# Fitting a nanobody to the helical face of PrtN

The surface this nanobody covers on the pyocin activator protein PrtN, from Morganellaceae, is mostly one face of a helix, where hydrophobic side chains lie among polar and acidic ones. A neighbouring loop adds a lysine and a tyrosine. All structures and binding effects described here are computed, and none is measured.

Target sequence: MIKTKNEPHILPAVKPYSQQLYDLYQVAQFLKENGDSPTDILEKMRNKHYPTPNSLIKGGERYKQAPWTLEEVVDLLDIQALNHDIEYLNKLSNRKK

Starting nanobody: EVQLVESGGGVVQPGGSLRLSCAASGFTLSSYPMYWYRQAAGIERELIAAIYPMGLIEYVDSVKGRFTISRDNSENTMYLQMNSLRAEDTGLYYCARQDSLYDPVQTGKLLLSWGQGTLVTVSS

The predicted pose of the binder on its target:
Amino acid sequence: MIKTKNEPHILPAVKPYSQQLYDLYQVAQFLKENGDSPTDILEKMRNKHYPTPNSLIKGGERYKQAPWTLEEVVDLLDIQALNHDIEYLNKLSNRKK
Amino acid sequence: EVQLVESGGGVVQPGGSLRLSCAASGFTLSSYPMYWYRQAAGIERELIAAIYPMGLIEYVDSVKGRFTISRDNSENTMYLQMNSLRAEDTGLYYCARQDSLYDPVQTGKLLLSWGQGTLVTVSS
């Protein structure tokens, strides 16, 4: 038994942007489990014109039009990096209530 | 009282088409990841297609280009359009809803709610 007891799990997502980021993670995980490499996943995300994690996290017109990067694919599949971004987006939604 | 009811299965010849429906009640279909699975006799259920809340869609390679997942949020119903059917597509087809967040580090267990299945038979 390696880390199942205290292993961080994926944080709950709050609509809209943290939920969208979680959806992107699930697509990437689906493709990975179907045998795609990070480079294959990158190409598919670009070809389907899916919104990028940076476009969801940072906003602004420049991020909305930027293509997916390999770093974004890698970070999306890294649970600690994913959770950092989910937590940020959840807090941004709840900031200053 | 989540309920999923599949329909539209039947007997078709190779090359034929079928459209499966999954009517959902007790929840808003578009708010959850939704899946189609199939099960041939003597084999474990196989994930074949997914649609996510924001509308992202993925397929396994064996059905890509032949099957199309979609949903109609006003009818709270998901669909699977199956074209160019082959004998190996024969099986029981299930829709499923993801009940909780998936944590792949904890051995990749999805908690799913299932429908009863609809039978698809592709034979000449």

Residues are numbered sequentially along each chain, without an antibody numbering scheme. Every substitution is in the binder, and each trial is made from and compared with the running best.

## The CDR loops along the helix

Trial 1. Would Tyr102→Val tighten or loosen the grip on the target?

Result: Neither, by prediction. In CDR3, Tyr102 only grazes target Ile10 and Tyr22, and valine still grazes Tyr22, so there seems little to lose. The starting design remains the running best.

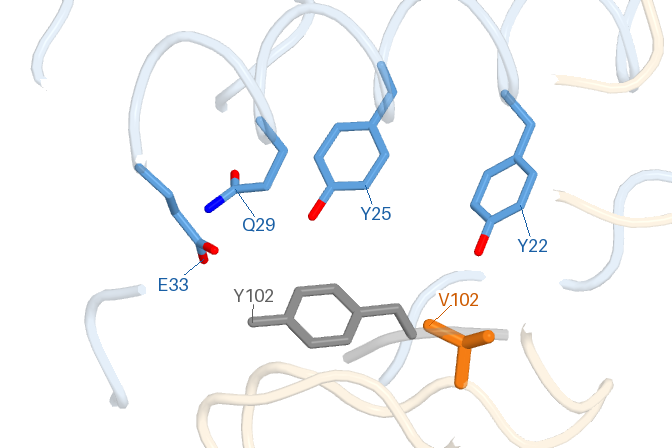
Tyr102→Val, with the old side chain gray, the new one orange, and target Tyr22, Tyr25, Gln29 and Glu33 blue. In every panel, a dashed line is a polar contact in that particular model; the discussion ignores those that don't recur across predictions.

Trial 2. How does Met54→Thr + Asp103→Gly fare against the running best?

Result: It is predicted to fare far better. In CDR2, Thr54 trades packing on target Pro51 for Gln19, keeps the backbone hydrogen bond to target Asp23, and adds another, as suits a hydroxyl beside a carboxylate. In CDR3, Asp103 only brushes target His9, whereas flexible glycine makes a backbone hydrogen bond to target Tyr22. Either substitution could supply the gain, and both are carried forward.

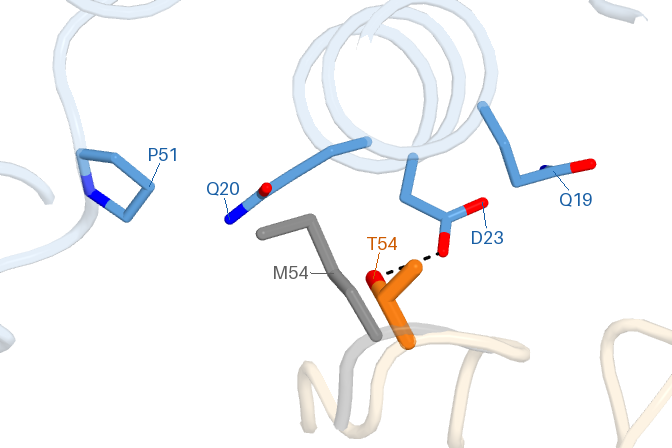
Met54→Thr beside target Gln19, Gln20, Asp23 and Pro51.

Trial 3. Can Tyr52→Phe + Leu56→Tyr be made without losing binding?

Result: No, predicted binding drops sharply. Phe52 keeps target Gln26 and Val27 but loses Asp23. Tyr56 retains leucine's contacts with target Asp23, Leu24, Val27 and Tyr50 and adds Pro51, while binder Glu58 gains a hydrogen bond to target Tyr50. The missing hydroxyl at 52 or the extra bulk at 56 may outweigh these additions.

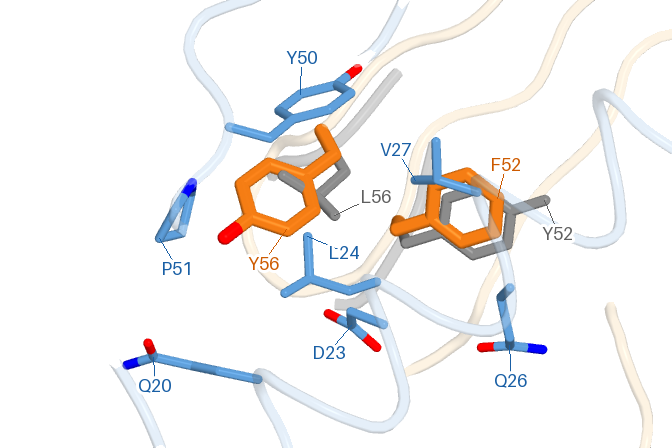
Tyr52→Phe + Leu56→Tyr among target Asp23, Leu24, Gln26, Val27, Tyr50 and Pro51.

Trial 4. Will the target be bound less tightly after Tyr52→Phe + Thr107→Ser?

Result: Yes, less tightly, according to the prediction. Here Phe52 rests on target Asp23, Gln26 and Val27 just as tyrosine does, and neither residue at CDR3 position 107 makes a lasting contact. The contacts leave the loss unexplained.

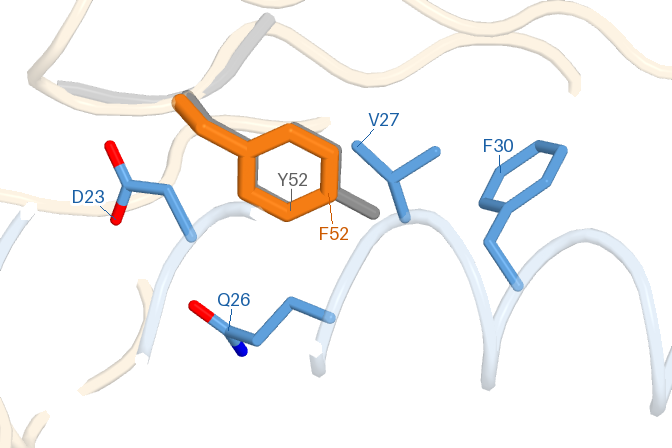
Tyr52→Phe with target Asp23, Gln26, Val27 and Phe30.

Trial 5. Would Ile57→Thr + Gln106→Thr make binding weaker or stronger?

Result: Weaker, as modelled. CDR2 position 57 keeps its backbone hydrogen bonds to target Lys48 and Tyr50. Thr106 newly skims target Gln29 and Glu33, and binder Tyr102 gains packing on target His9. No contact disappears, so the cause is unclear.

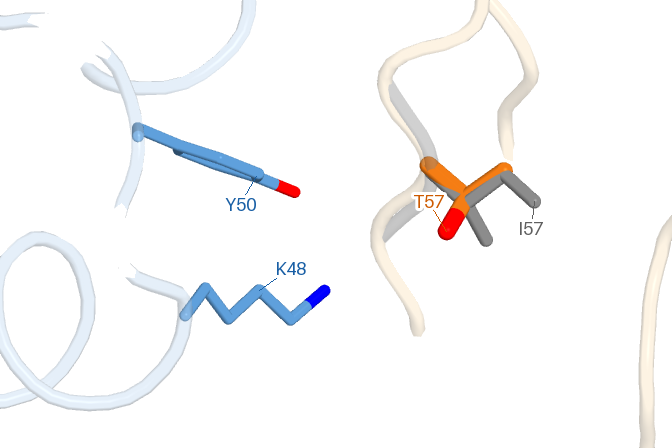
Ile57→Thr next to target Lys48 and Tyr50.

Trial 6. Would Pro33→Leu + Gly103→Gln tighten or loosen the grip?

Result: The predicted grip loosens greatly. In the running best, CDR1 Pro33 lightly touches target Gln26, and the Gly103 backbone bonds to target Tyr22. The variant cannot be placed reliably, so its contacts are unknown. Proline and glycine both have unusual backbone preferences, and replacing either might reshape a loop.

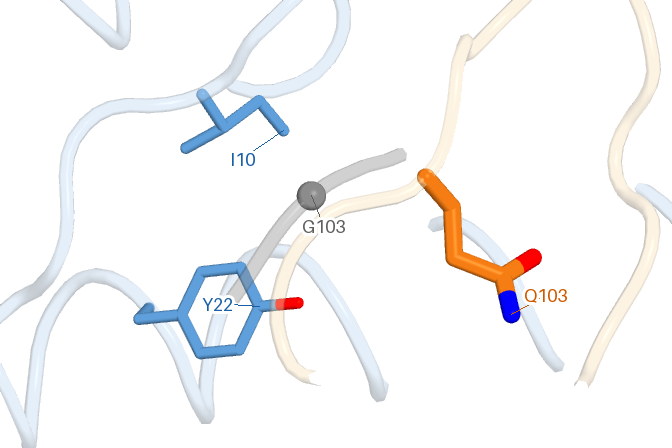
Gly103→Gln, laid onto the earlier design's pose, near target Ile10 and Tyr22.

Trial 7. How does Thr54→Ile + Tyr102→Phe compare with the running best?

Result: It is predicted to fare far worse. Ile54 keeps the backbone bond to target Asp23 but loses the side-chain bond and the packing on target Gln19. Tyr102 by now lies against target Pro12, and phenylalanine keeps that contact and adds Leu11. Losing threonine's hydroxyl is a plausible cause, though the pair does not isolate it.

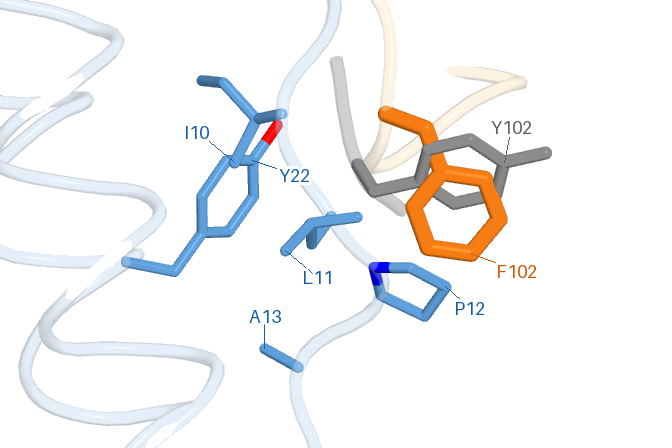
Tyr102→Phe beside target Ile10, Leu11, Pro12, Ala13 and Tyr22.

Trial 8. Can Leu56→Arg + Tyr102→Phe be ordered without worrying about binding?

Result: No, binding is expected to fall steeply. No trustworthy arrangement of the complex emerges. Leu56 normally nestles against target Asp23, Leu24, Val27 and Tyr50, a largely hydrophobic site that may reject a long, charged side chain. The change at 102, beside target Pro12, could also contribute.

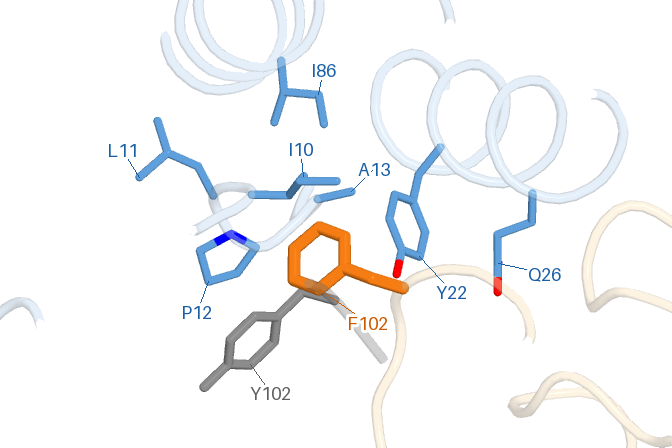
Tyr102→Phe, superimposed on the earlier design's pose, with target Ile10, Leu11, Pro12 and Tyr22.

## Beside the target's Lys48 and Tyr50

Trial 9. Will the target be held less tightly after Ile57→Leu?

Result: Yes, the modelled hold is looser. Both backbone hydrogen bonds to target Lys48 and Tyr50 persist, and binder Gly103 gains one to the backbone of target Ile10. These contacts do not account for the decline, although a difference between isomers suggests that shape matters.

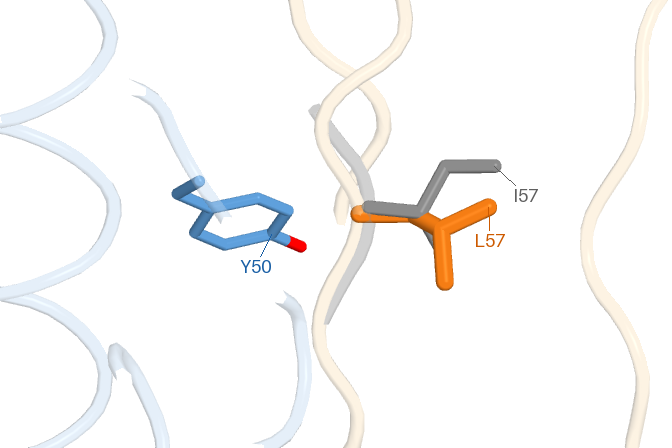
Ile57→Leu beside target Tyr50.

Trial 10. Would the Ile57→Tyr variant bind more weakly or more strongly than the running best?

Result: More strongly, by prediction. Tyr57 keeps both backbone bonds and also packs against target Lys48, while binder Val105 picks up target Pro8. An aromatic ring can lie along the hydrocarbon part of a lysine, which may explain the benefit. Tyr57 is carried forward.

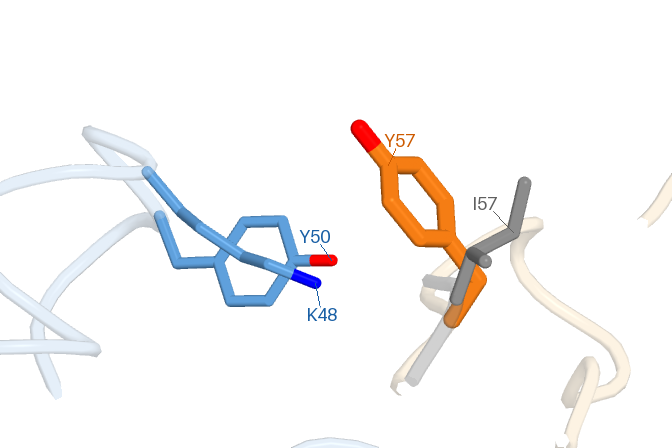
Ile57→Tyr with target Lys48 and Tyr50.

## From Gln19 to Glu33 on the target helix

Trial 11. Would Tyr52→Leu + Pro53→Leu tighten or loosen the grip?

Result: It is expected to loosen. Tyr52 now donates a hydrogen bond to the backbone of target Gln26, and leucine loses both this and the contact with target Val27. Leu53 packs on target Gln19 and bonds through its backbone to target Asp23, two residues that proline hardly reaches.

Elsewhere, binder Tyr35 and Gly103 gain hydrogen bonds to target Gln26 and Ile10, respectively, while binder Ala50, Thr54 and Leu101 lose contacts with target Phe30, Gln19 and Tyr22. Such scattered changes suggest a shifted interface.

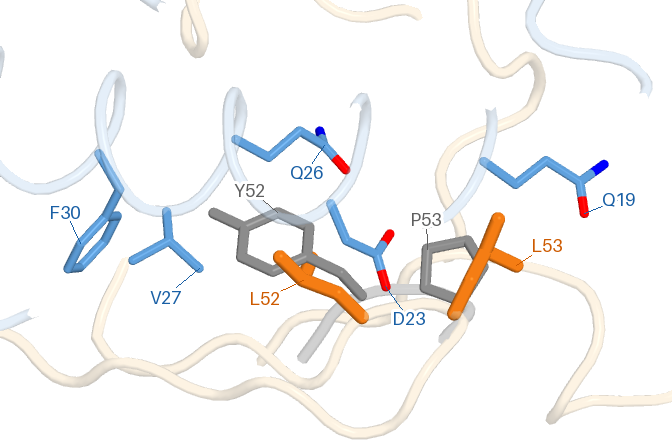
Tyr52→Leu + Pro53→Leu along target Gln19, Asp23, Gln26, Val27 and Phe30.

Trial 12. How does Thr107→Lys + Gly108→Ala fare against the running best?

Result: About equally, as computed. Thr107 by now packs on target Glu33 and hydrogen-bonds to it. Lysine keeps only the packing, with no salt bridge, and Ala108 loses glycine's faint touch on the same residue. A bond to target Tyr22 is gained by binder Gly103 and lost by binder Gln98, and binder Val105 leaves target Ile10. The changes may offset one another, and neither substitution is kept.

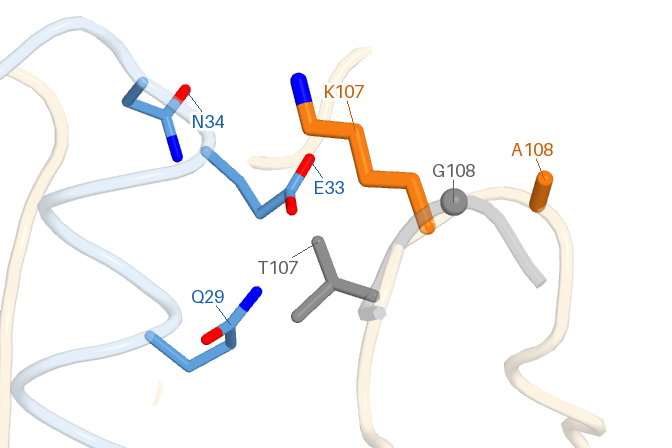
Thr107→Lys + Gly108→Ala near target Gln29, Glu33 and Asn34.

Trial 13. Can Pro53→Ile + Leu110→Arg be made without losing binding?

Result: Yes, predicted binding improves. Ile53 packs against target Gln19 and makes a backbone hydrogen bond to target Asp23, plausibly through the amide hydrogen that proline lacks. In CDR3, where Leu110 has no stable contact, Arg110 forms a salt bridge with target Glu33, though binder Thr107 stops packing there. Their contributions cannot be separated, and both join the running best.

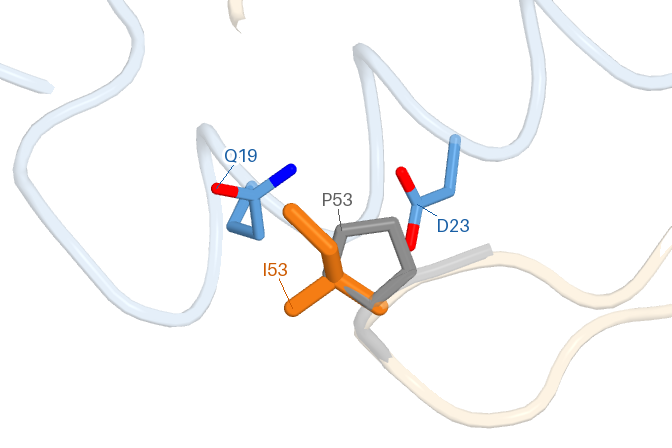
Pro53→Ile beside target Gln19 and Asp23.

## The CDR2 backbone and the target loop

Trial 14. Will the target be bound less tightly after Tyr57→Thr?

Result: Yes, far less tightly in the prediction. Thr57 keeps the backbone bond to target Tyr50 but loses the one to Lys48. Tyr57 no longer shows packing on that lysine in the running best, so its ring may help by positioning the backbone.

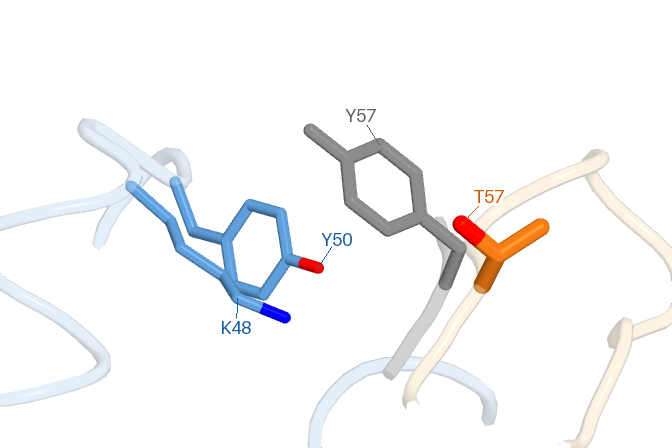
Tyr57→Thr with target Lys48 and Tyr50.

Trial 15. Would Tyr57→Leu make binding weaker or stronger?

Result: Much weaker, as modelled. The bond to target Lys48 again disappears. New contacts from binder Tyr102 to target Ile10 and Ala13, and from binder Pro104 to target Glu7, do not compensate. Leucine also does poorly in trial 9 with both bonds intact, so the lost bond is probably only part of the reason.

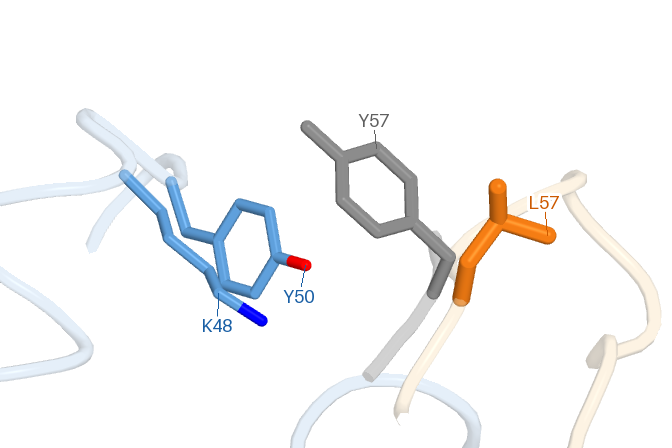
Tyr57→Leu near target Lys48 and Tyr50.

Trial 16. Would Tyr57→Arg tighten or loosen the grip?

Result: The computed grip is far looser. Both backbone bonds vanish, leaving only glancing contact with target Lys48 and Tyr50. Repulsion between the arginine and the lysine may push this segment away.

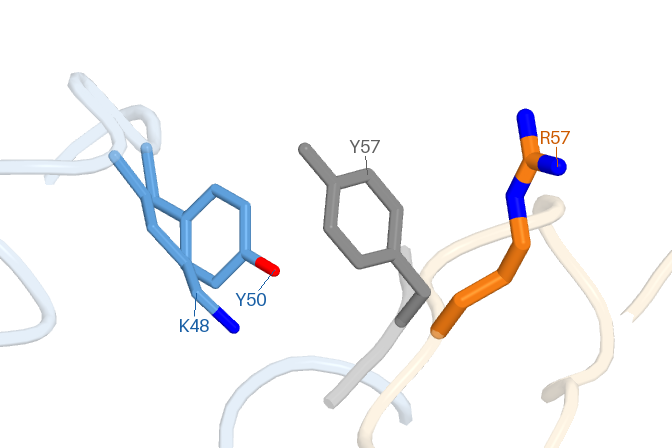
Tyr57→Arg beside target Lys48 and Tyr50.

## The helix face and the target's N-terminal stretch

Trial 17. How does Tyr52→Met compare with the running best?

Result: It is predicted to fare far worse. Methionine still covers target Asp23, Gln26 and Val27 but loses the hydrogen bond to the Gln26 backbone. This single substitution suggests that the site needs tyrosine's hydroxyl, its rigid ring, or both.

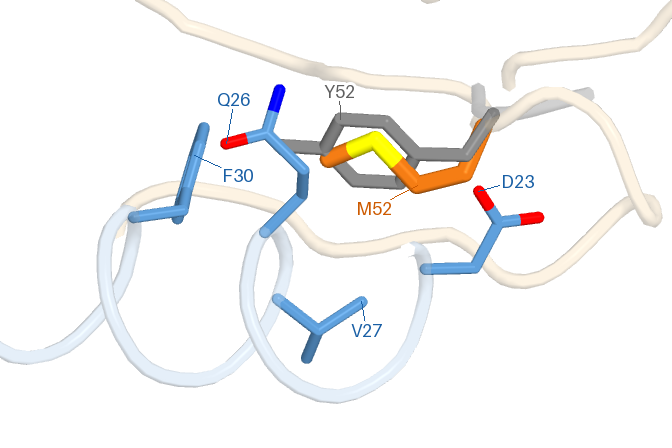
Tyr52→Met with target Asp23, Gln26, Val27 and Phe30.

Trial 18. Can Tyr59→Pro + Tyr102→Thr be ordered without worrying about binding?

Result: No, a large drop is predicted. Tyr59 brushes target Phe30 and Leu31, and proline brushes only Phe30, while Thr102 keeps the packing on target Pro12. So small a change in contacts hardly explains the outcome. Proline may distort the strand carrying binder residues 57 and 58, but its effect is not isolated.

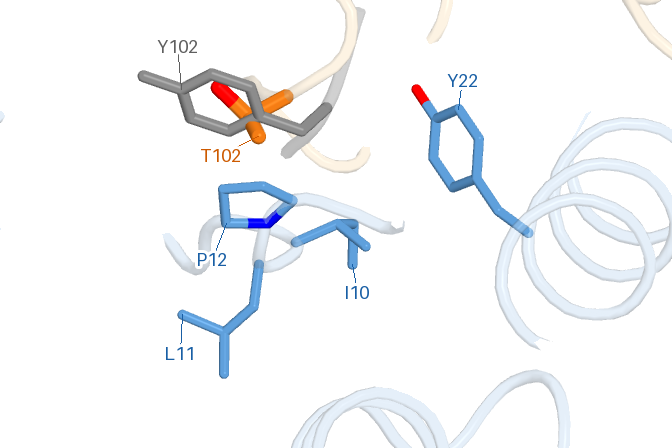
Tyr102→Thr near target Ile10, Leu11, Pro12 and Tyr22.

## The whole interface

The best design overall comes from trial 13 and carries Pro53→Ile + Met54→Thr + Ile57→Tyr + Asp103→Gly + Leu110→Arg. It is predicted to bind far better than the start, with a confidently modelled interface.

Final nanobody: EVQLVESGGGVVQPGGSLRLSCAASGFTLSSYPMYWYRQAAGIERELIAAIYITGLYEYVDSVKGRFTISRDNSENTMYLQMNSLRAEDTGLYYCARQDSLYGPVQTGKRLLSWGQGTLVTVSS

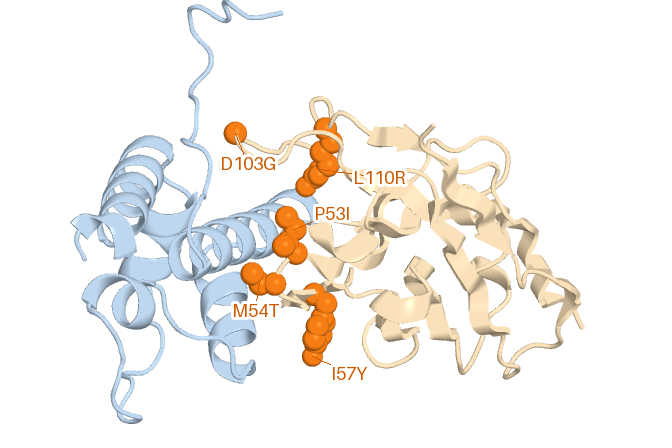
The final complex, with the target pale blue, the binder pale orange, and side chains that differ from the start as orange spheres.

The predictions favor a binder anchored by CDR2, with tyrosine at 52 across the helix, threonine at 54 bonding to target Asp23, leucine at 56 against target Leu24 and Val27, and tyrosine at 57 beside target Lys48. Single substitutions support the two tyrosines, while the other preferences rest on pairs. Binder Leu47, Ala50, Glu58 and Val60 cover target Phe30 but are untested.

The favored design also has isoleucine at 53 and glycine at 103, whose backbones bond to target Asp23 and Tyr22, and arginine at 110 opposite target Glu33. The predictions argue against methionine at 52 and threonine, leucine or arginine at 57. Less directly, they disfavor phenylalanine or leucine at 52, isoleucine at 54, tyrosine or arginine at 56, and proline at 59.